The binder in this study covered a broad, largely nonpolar surface of an aspartyl/asparaginyl/proline hydroxylase domain-containing protein from an Actinomycetes bacterium. That surface combined helices, an exposed strand edge and neighbouring loops.

Target sequence: MLRFFHAHESPDAWHANPGWQFFGPALLPSMHSIVQSYAMAEPEFPKAMFARLMPSAGITRHTDSAASNLLVHKIHVPVATTPDVQFEVAGEYFHLEVGHAYEVNNVVPHSALNPSNTPRVHFIFEVYDAALVREA

Starting design, an 86-residue minibinder: ITKEQEENNEKVAEVLRELFGDEVAETWREKTKGKPVRVYHLPKPDAKGNVTYEEGLRLFRKALRRGLTPEEIEEEIEEILEEQEQ

Co-folded model of the target and the binder:
Amino acid sequence: MLRFFHAHESPDAWHANPGWQFFGPALLPSMHSIVQSYAMAEPEFPKAMFARLMPSAGITRHTDSAASNLLVHKIHVPVATTPDVQFEVAGEYFHLEVGHAYEVNNVVPHSALNPSNTPRVHFIFEVYDAALVREA
Amino acid sequence: ITKEQEENNEKVAEVLRELFGDEVAETWREKTKGKPVRVYHLPKPDAKGNVTYEEGLRLFRKALRRGLTPEEIEEEIEEILEEQEQ
Repeated sequence: MLRFFHAHESPDAWHANPGWQFFGPALLPSMHSIVQSYAMAEPEFPKAMFARLMPSAGITRHTDSAASNLLVHKIHVPVATTPDVQFEVAGEYFHLEVGHAYEVNNVVPHSALNPSNTPRVHFIFEVYDAALVREA
Repeated sequence: ITKEQEENNEKVAEVLRELFGDEVAETWREKTKGKPVRVYHLPKPDAKGNVTYEEGLRLFRKALRRGLTPEEIEEEIEEILEEQEQ
């Protein structure tokens, strides 16, 4: 069974996102459609969230260090952004546009900056093929 | 784009309207009108773009020894540790 929210490692963080239970079923068909080209036998979605980056805020360059990040594809779907919002991956700069999805290689260094005066919002989810994990 | 993909894009728009308001929802509808949502890779995959299953397990074991403990990882790590402790 898939988990549809990412709790921070605090119990309070996952309690603070009860709306996912109401909206997750409406988002799942698009999540499947977006990753259909991956041709996974058993796609599972262990995490899904809306991530907001406030005006003038940034995320410093980092890699995602949790071991599960080596098994998942991390997908960003911009839903609110402006042209001056930047996403940096491995030293290359991108503007991620509404209407597209982007797999970000989260084990290489990456960063983000929102220099605008409006919040940037991405829908972010993870997917992996459970059949490949079981065939060990 | 299929009718099913158009319906899915519309369901997303209504979620966005509830969470973030009409402007976010209408931008999504406009940008996805008549188009599937394609996935692009950042950066482009190279020969190292996919970690093999066996290499992934080895790296999980290394991550465990570094003290990483998210809930998903803990479940998978305990299964691996049980196999090793037998």

The binder's first two helices lay against target residues including F23, L27, F50, V79 and V98. Its strand paired with the target's A101 to N105, and its third helix reached the target's L70 and L71. All structures and binding effects described here were computed with a model, not measured. Each round mutated the best design so far and was compared with it.

## Round 1: E72K

The binder's E72, in helix 4, had no lasting contact with the target. Reversing its charge was predicted to be tolerated. The binder settled somewhat differently, but lysine found no partner either, which probably explains the indifference. The starting design was retained.

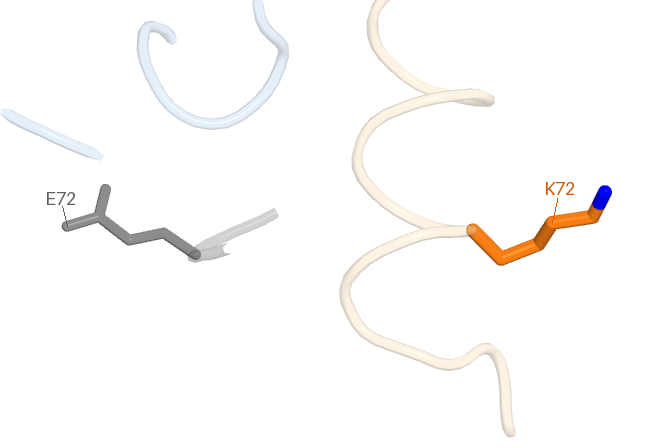
E72K, with the old binder overlaid on the new pose and no target residue near enough to draw; close-ups show old side chains in gray, new ones in orange and target residues in blue. In every panel, a dashed line is a polar contact in that particular model; the description keeps to bonds found in a majority of the models.

## Round 2: A47S

A47, in the loop after the binder's strand, also made no stable contact. With serine there, predicted binding was about the same. The binder moved, but the added hydroxyl engaged nothing on the target, and the mutation was not kept.

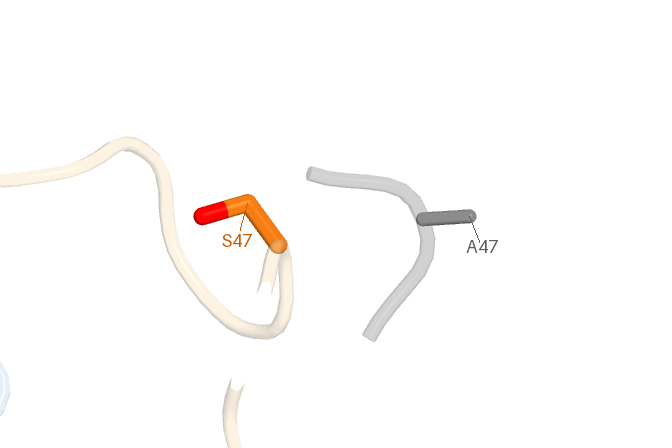
A47S, with the old binder overlaid on the new pose and no target residue within drawing range.

## Round 3: A47S and L59I

A47S was combined with a mutation of the binder's L59, which rested on the target's L70 from helix 3. The pair was predicted to be tolerated, without benefit, and was left behind. In an altered pose, S47 formed a backbone hydrogen bond with the target's N105. I59 lost the target's L70, while the binder's I77 reached that residue and the target's A67, so gains and losses may have cancelled.

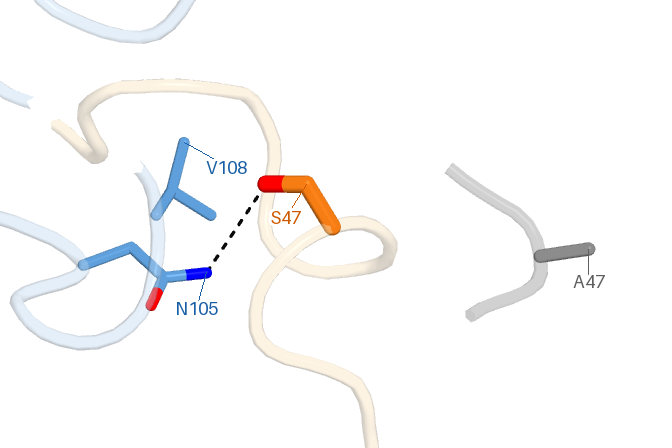
A47S near the target's N105 and V108, with the old binder overlaid on the new pose.

## Round 4: K44P

K44 sat just beyond the binder's strand, without a consistent target partner. The proline variant was predicted to bind more tightly and became the best design so far.

P44 only grazed the target's F94, but the binder repositioned. Its N50 and V51 gained hydrogen bonds to the target's N105, and V51 also met the target's V107, while the binder's H41 lost its packing against the target's E103. Proline restricts backbone motion, so it may have helped by holding the loop in a shape suited to the target.

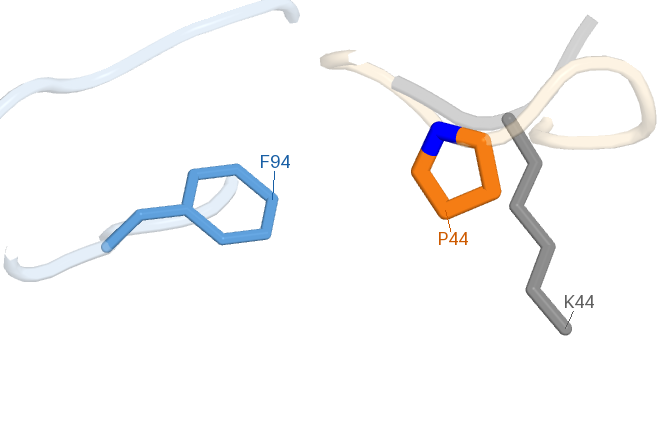
K44P beside the target's F94.

## Round 5: E18F and E74N

The binder's E18, in helix 1, lay against the target's F23, and its E74, in helix 4, against the target's S65. Together the mutations left predicted binding essentially unchanged, and neither was kept. F18 still touched the target's F23, and N74 hydrogen-bonded to the target's T63. Both pairings were chemically reasonable, but their separate effects could not be distinguished.

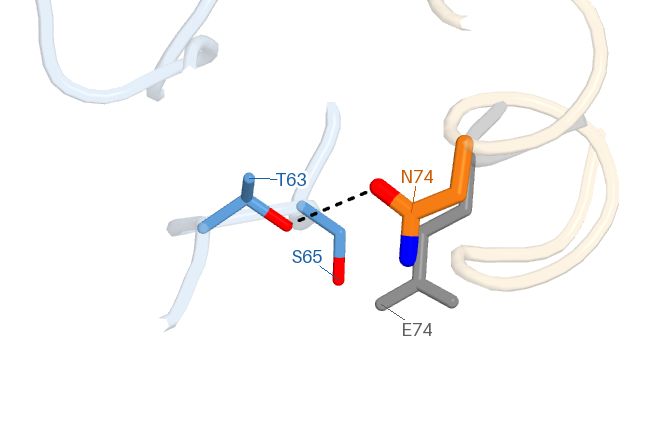
E74N with the target's T63 and S65.

## Round 6: N8E

N8, in the binder's first helix, touched the target's P29. Glutamate was predicted to be damaging and was discarded. It kept that contact and added a hydrogen bond to the target's S33. However, the binder's K11 left the target's A26, and the loop's hydrogen bonds to the target's N105 disappeared. The local gain apparently did not repay these losses.

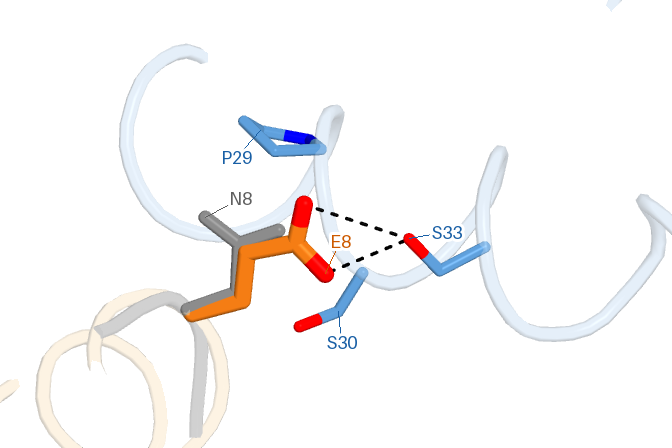
N8E among the target's P29, S30 and S33.

## Round 7: E74I

The binder's E74, next to the target's S65, was now mutated alone. This variant was predicted to bind more weakly and was dropped. Isoleucine still reached S65, but the binder's P70 no longer did, and the binder's V51 and L59 lost the target's V108 and L70. A branched, nonpolar side chain may have been a poor match for this serine- and threonine-bearing loop.

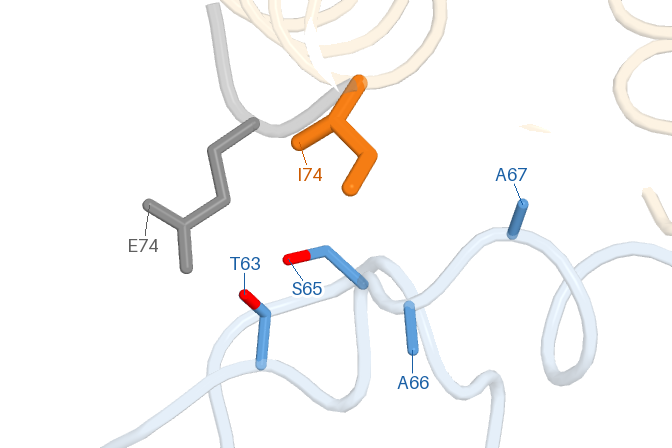
E74I near the target's T63, S65, A66 and A67.

## Round 8: V12L

From helix 1, the binder's V12 brushed the target's A26, L27 and S30. Leucine was predicted to be tolerated but was not adopted. It made only light contact with the target's L27 and S30, suggesting that the extra carbon buried little additional surface.

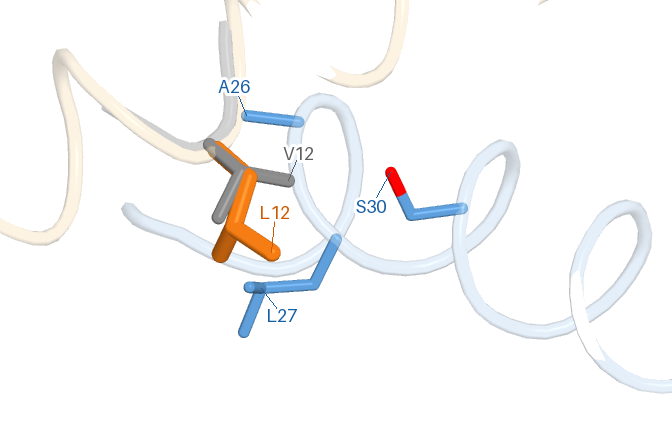
V12L facing the target's A26, L27 and S30.

## Round 9: L59F

The binder's L59, lying against the target's L70, was enlarged to phenylalanine. Weaker binding was predicted, so leucine stayed. The ring kept the contact, but the binder's V51, P70 and I73 lost the target's V108, S65 and L70, respectively, despite some gains elsewhere. Since isoleucine had been tolerated alongside A47S, aromatic bulk was a plausible cause.

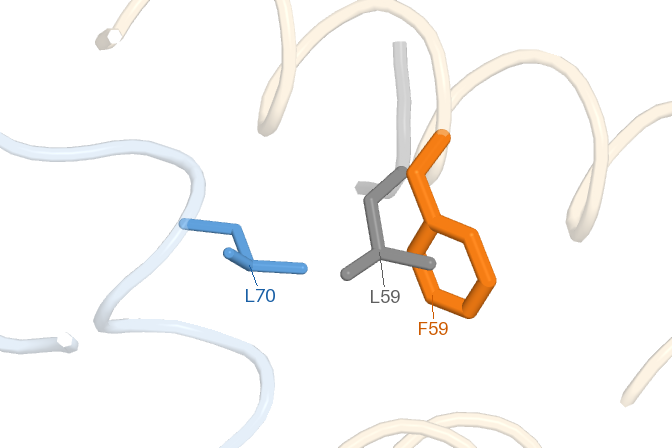
L59F against the target's L70.

## Round 10: Y53S

Y53, in the binder's third helix, contacted the target's L71 and H73 and hydrogen-bonded to the backbone of that leucine. Shortening it to serine was predicted to be damaging, and tyrosine was retained. S53 only skimmed the target's H73. It was probably too short to supply either the packing or the hydrogen bond.

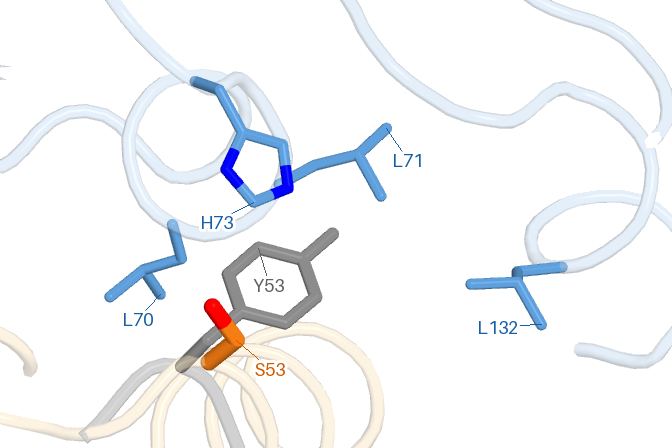
Y53S with the target's L70, L71, H73 and L132.

## Round 11: L42Y

The binder's strand residue L42 nestled among the target's F94, L96 and Y102, with backbone hydrogen bonds to the target's E103 and N105. The tyrosine variant was predicted to bind much more weakly and was rejected. Y42 preserved all these contacts, but the binder was displaced, and its N50 and V51 lost their hydrogen bonds to the target's N105. The larger, more polar side chain may have fitted this nonpolar patch only at the expense of the neighbouring loop.

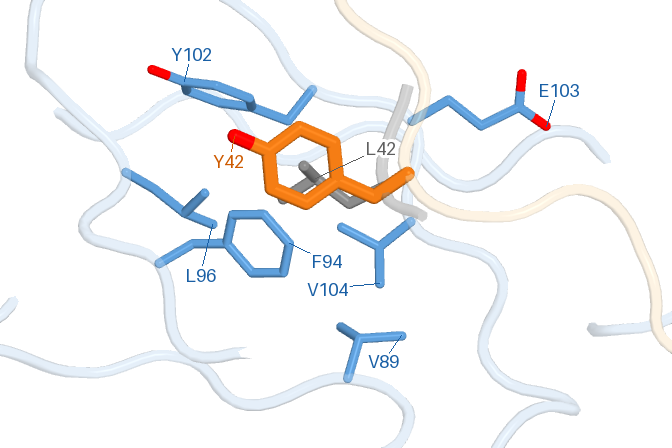
L42Y amid the target's V89, F94, L96, Y102, E103 and V104.

## Round 12: Y53F

This mutation removed just the hydroxyl from the binder's Y53, the residue bonded to the target's L71 backbone. It was predicted to weaken binding and was not kept. F53 lay against the target's H73 and L132 but lost both the bond and the packing with L71. Taken with Y53S, this suggested that the site needed a hydroxyl held out at the length of a ring.

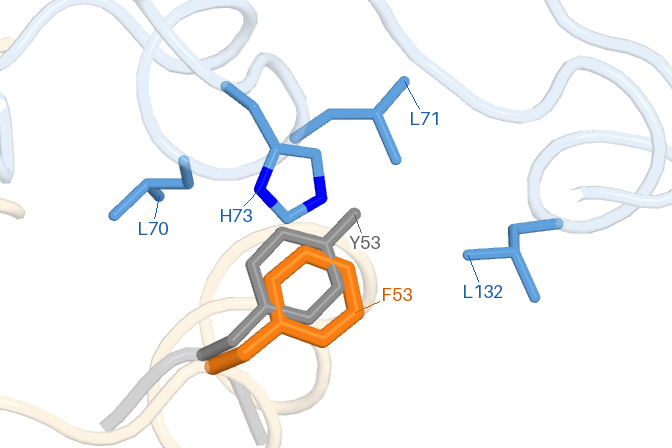
Y53F with the target's L70, L71, H73 and L132.

## Round 13: P44Q

The binder's P44, in light contact with the target's F94, was exchanged for glutamine. The exchange was predicted to be damaging, and proline remained. Q44 just reached the target's N105, but the binder's L42 and N50 lost their hydrogen bonds to it, and the binder's P43 moved from the target's V89 to F94. Proline had now outperformed two flexible residues, consistent with a role in shaping the loop.

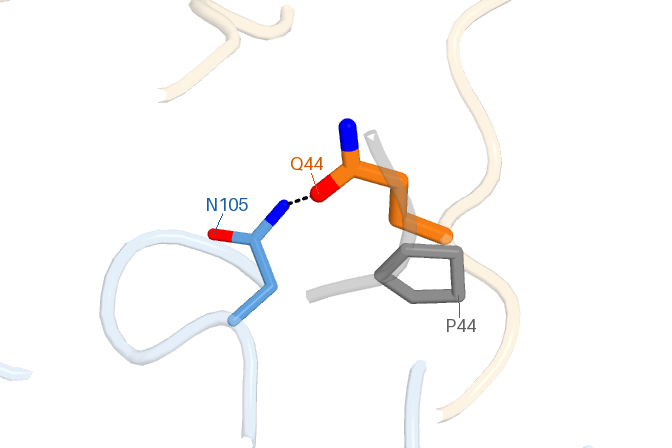
P44Q near the target's N105, with the old binder overlaid on the new pose.

## Round 14: K31N

K31, in the binder's second helix, leaned on the target's V98. With asparagine, the design was predicted to bind far more weakly and was set aside. N31 still touched V98, while the binder's K11 and E18 lost the target's A26 and F23. Lysine's long carbon chain and greater helix preference may have mattered, but the contacts did not explain so large a drop.

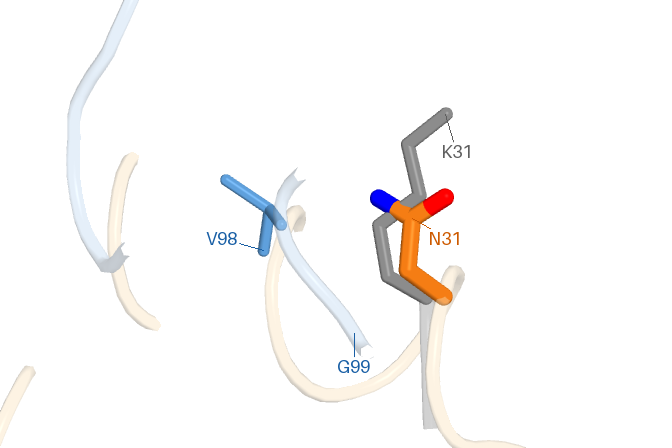
K31N beside the target's V98 and G99.

## Round 15: V39Y

V39, on the binder's strand, fitted against the target's Y38, A101 and Y102. Tyrosine was predicted to be severely damaging and was not carried forward. It added contacts with the target's I34, I75 and E103 and hydrogen-bonded to the target's Y38 and E103, but left Y102. Farther away, the binder's V51, L59 and P70 lost their partners. The ring probably crowded the site and disturbed the wider fit, despite its richer local contacts.

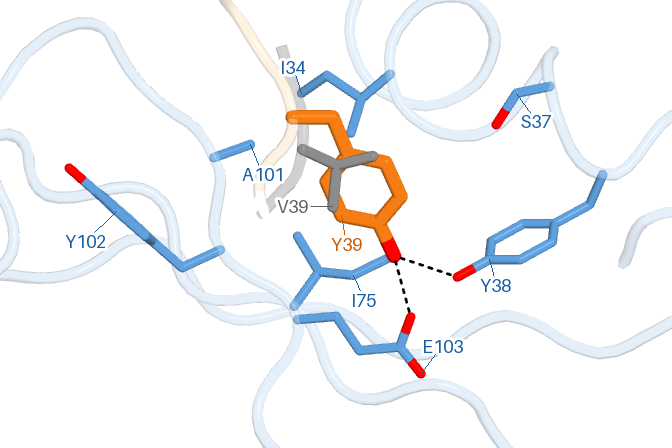
V39Y among the target's I34, S37, Y38, I75, A101, Y102 and E103.

## Round 16: V24L

The binder's V24, in helix 2, rested on the target's V79. Leucine made no appreciable difference to predicted binding, so valine stayed. L24 met the target's A80 instead, and the binder's T27 lost the target's V98. This looked like a trade of one small nonpolar contact for another.

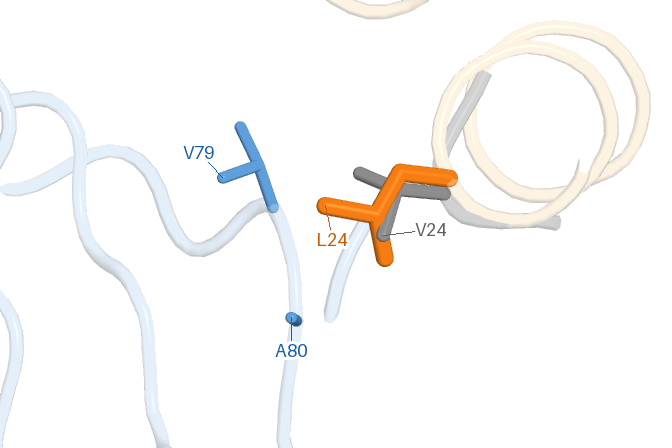
V24L by the target's V79 and A80.

## Round 17: V39I and H41N

Both mutations lay on the binder's strand, where V39 contacted the target's Y38, A101 and Y102, and H41 grazed the target's Y38 and E103. The double mutant was predicted to bind more weakly and was dropped. I39 additionally reached the target's I34 and I75, N41 kept the same faint contacts, and the binder's P70 left the target's S65. Crowding at position 39 would agree with V39Y, but H41N could equally have been responsible.

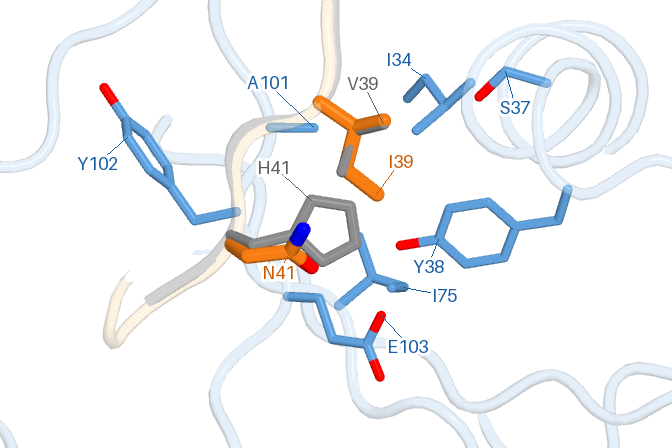
V39I and H41N with the target's I34, S37, Y38, I75, A101, Y102 and E103.

## Round 18: R61Y

From helix 3, the binder's R61 formed a salt bridge with the target's E135 and a hydrogen bond to the target's L132 backbone. Replacing it was predicted to be damaging, so arginine was kept. Y61 found no stable partner, and the binder's V51, L59 and P70 also lost contacts. Tyrosine presumably lacked the charge and flexible reach needed near the target's C-terminus.

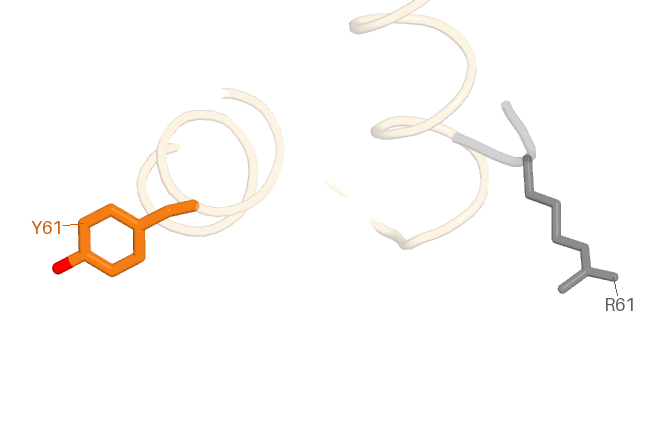
R61Y, with the old binder overlaid on the new pose and no target residue close enough to show.

## Round 19: G56R and E74K

The binder's G56, in helix 3, made only glancing contact with the target's L70, and its E74 lay against the target's S65. The pair was predicted to be advantageous, and both mutations were carried forward.

R56 hydrogen-bonded to the target's N105 and to the backbone of its N69, L70 and V72. It also formed a salt bridge with the target's E103 and lay along the target's L70 and V107. K74 only brushed the target's T63 and S65, although the binder's P70 and I73 gained contacts with that loop. Arginine plausibly filled space left by glycine, matching its positive tip to an acid and to backbone oxygens. Neither mutation was tested alone, however, so the gain belonged to the pair.

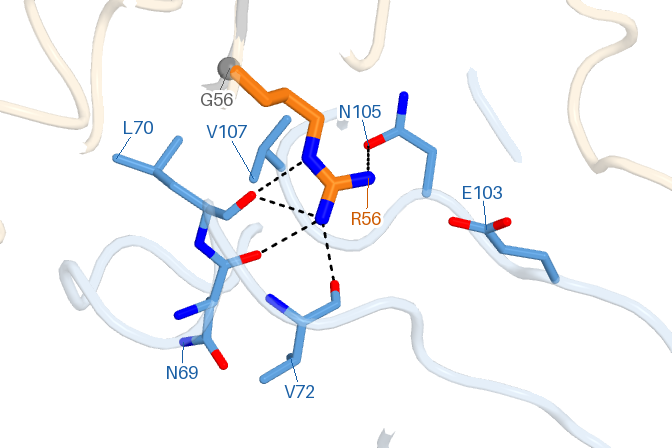
G56R with the target's N69, L70, V72, E103, N105 and V107.

## The resulting design

The best design overall carried K44P, G56R and E74K: ITKEQEENNEKVAEVLRELFGDEVAETWREKTKGKPVRVYHLPPPDAKGNVTYEERLRLFRKALRRGLTPEEIKEEIEEILEEQEQ

It was predicted to bind far more tightly than the starting design, and its interface was modelled with confidence.

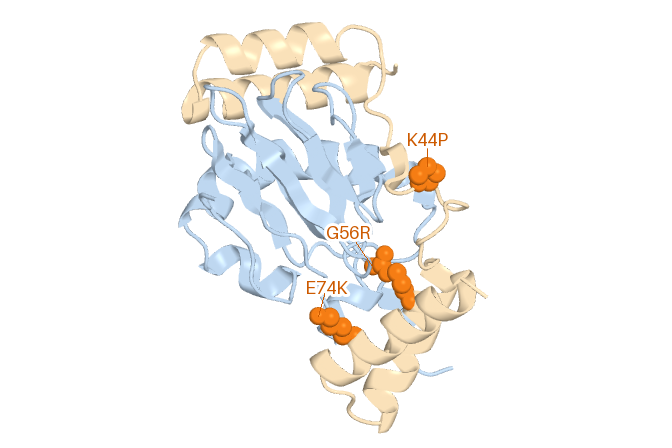
The whole final complex, with the target in pale blue, the binder in pale orange and side chains that differ from the start as orange spheres.

## What this target wants from a binder

The predictions favored a strand paired with the target's A101, E103 and N105, carrying modest nonpolar side chains at binder positions 39 and 42. Proline at binder position 44 was preferred, probably because it positioned the following loop at the target's N105. The binder's V15, L16, L19 and F20 covered the target's F23, L27 and F50 patch throughout, though their individual importance went untested.

In the binder's helices, the predictions favored K31 against the target's V98, Y53 bonded to the target's L71 backbone, leucine over phenylalanine at 59, and R61 near the target's C-terminus. They also favored the combination of K74 with an R56 that reached the target's E103 and nearby backbone.

They argued against tyrosine at binder positions 39, 42 and 61, glutamate at 8, asparagine at 31, isoleucine at 74 and loss of the tyrosine at 53. Above all, they favored new contacts that left the rest of the interface seated.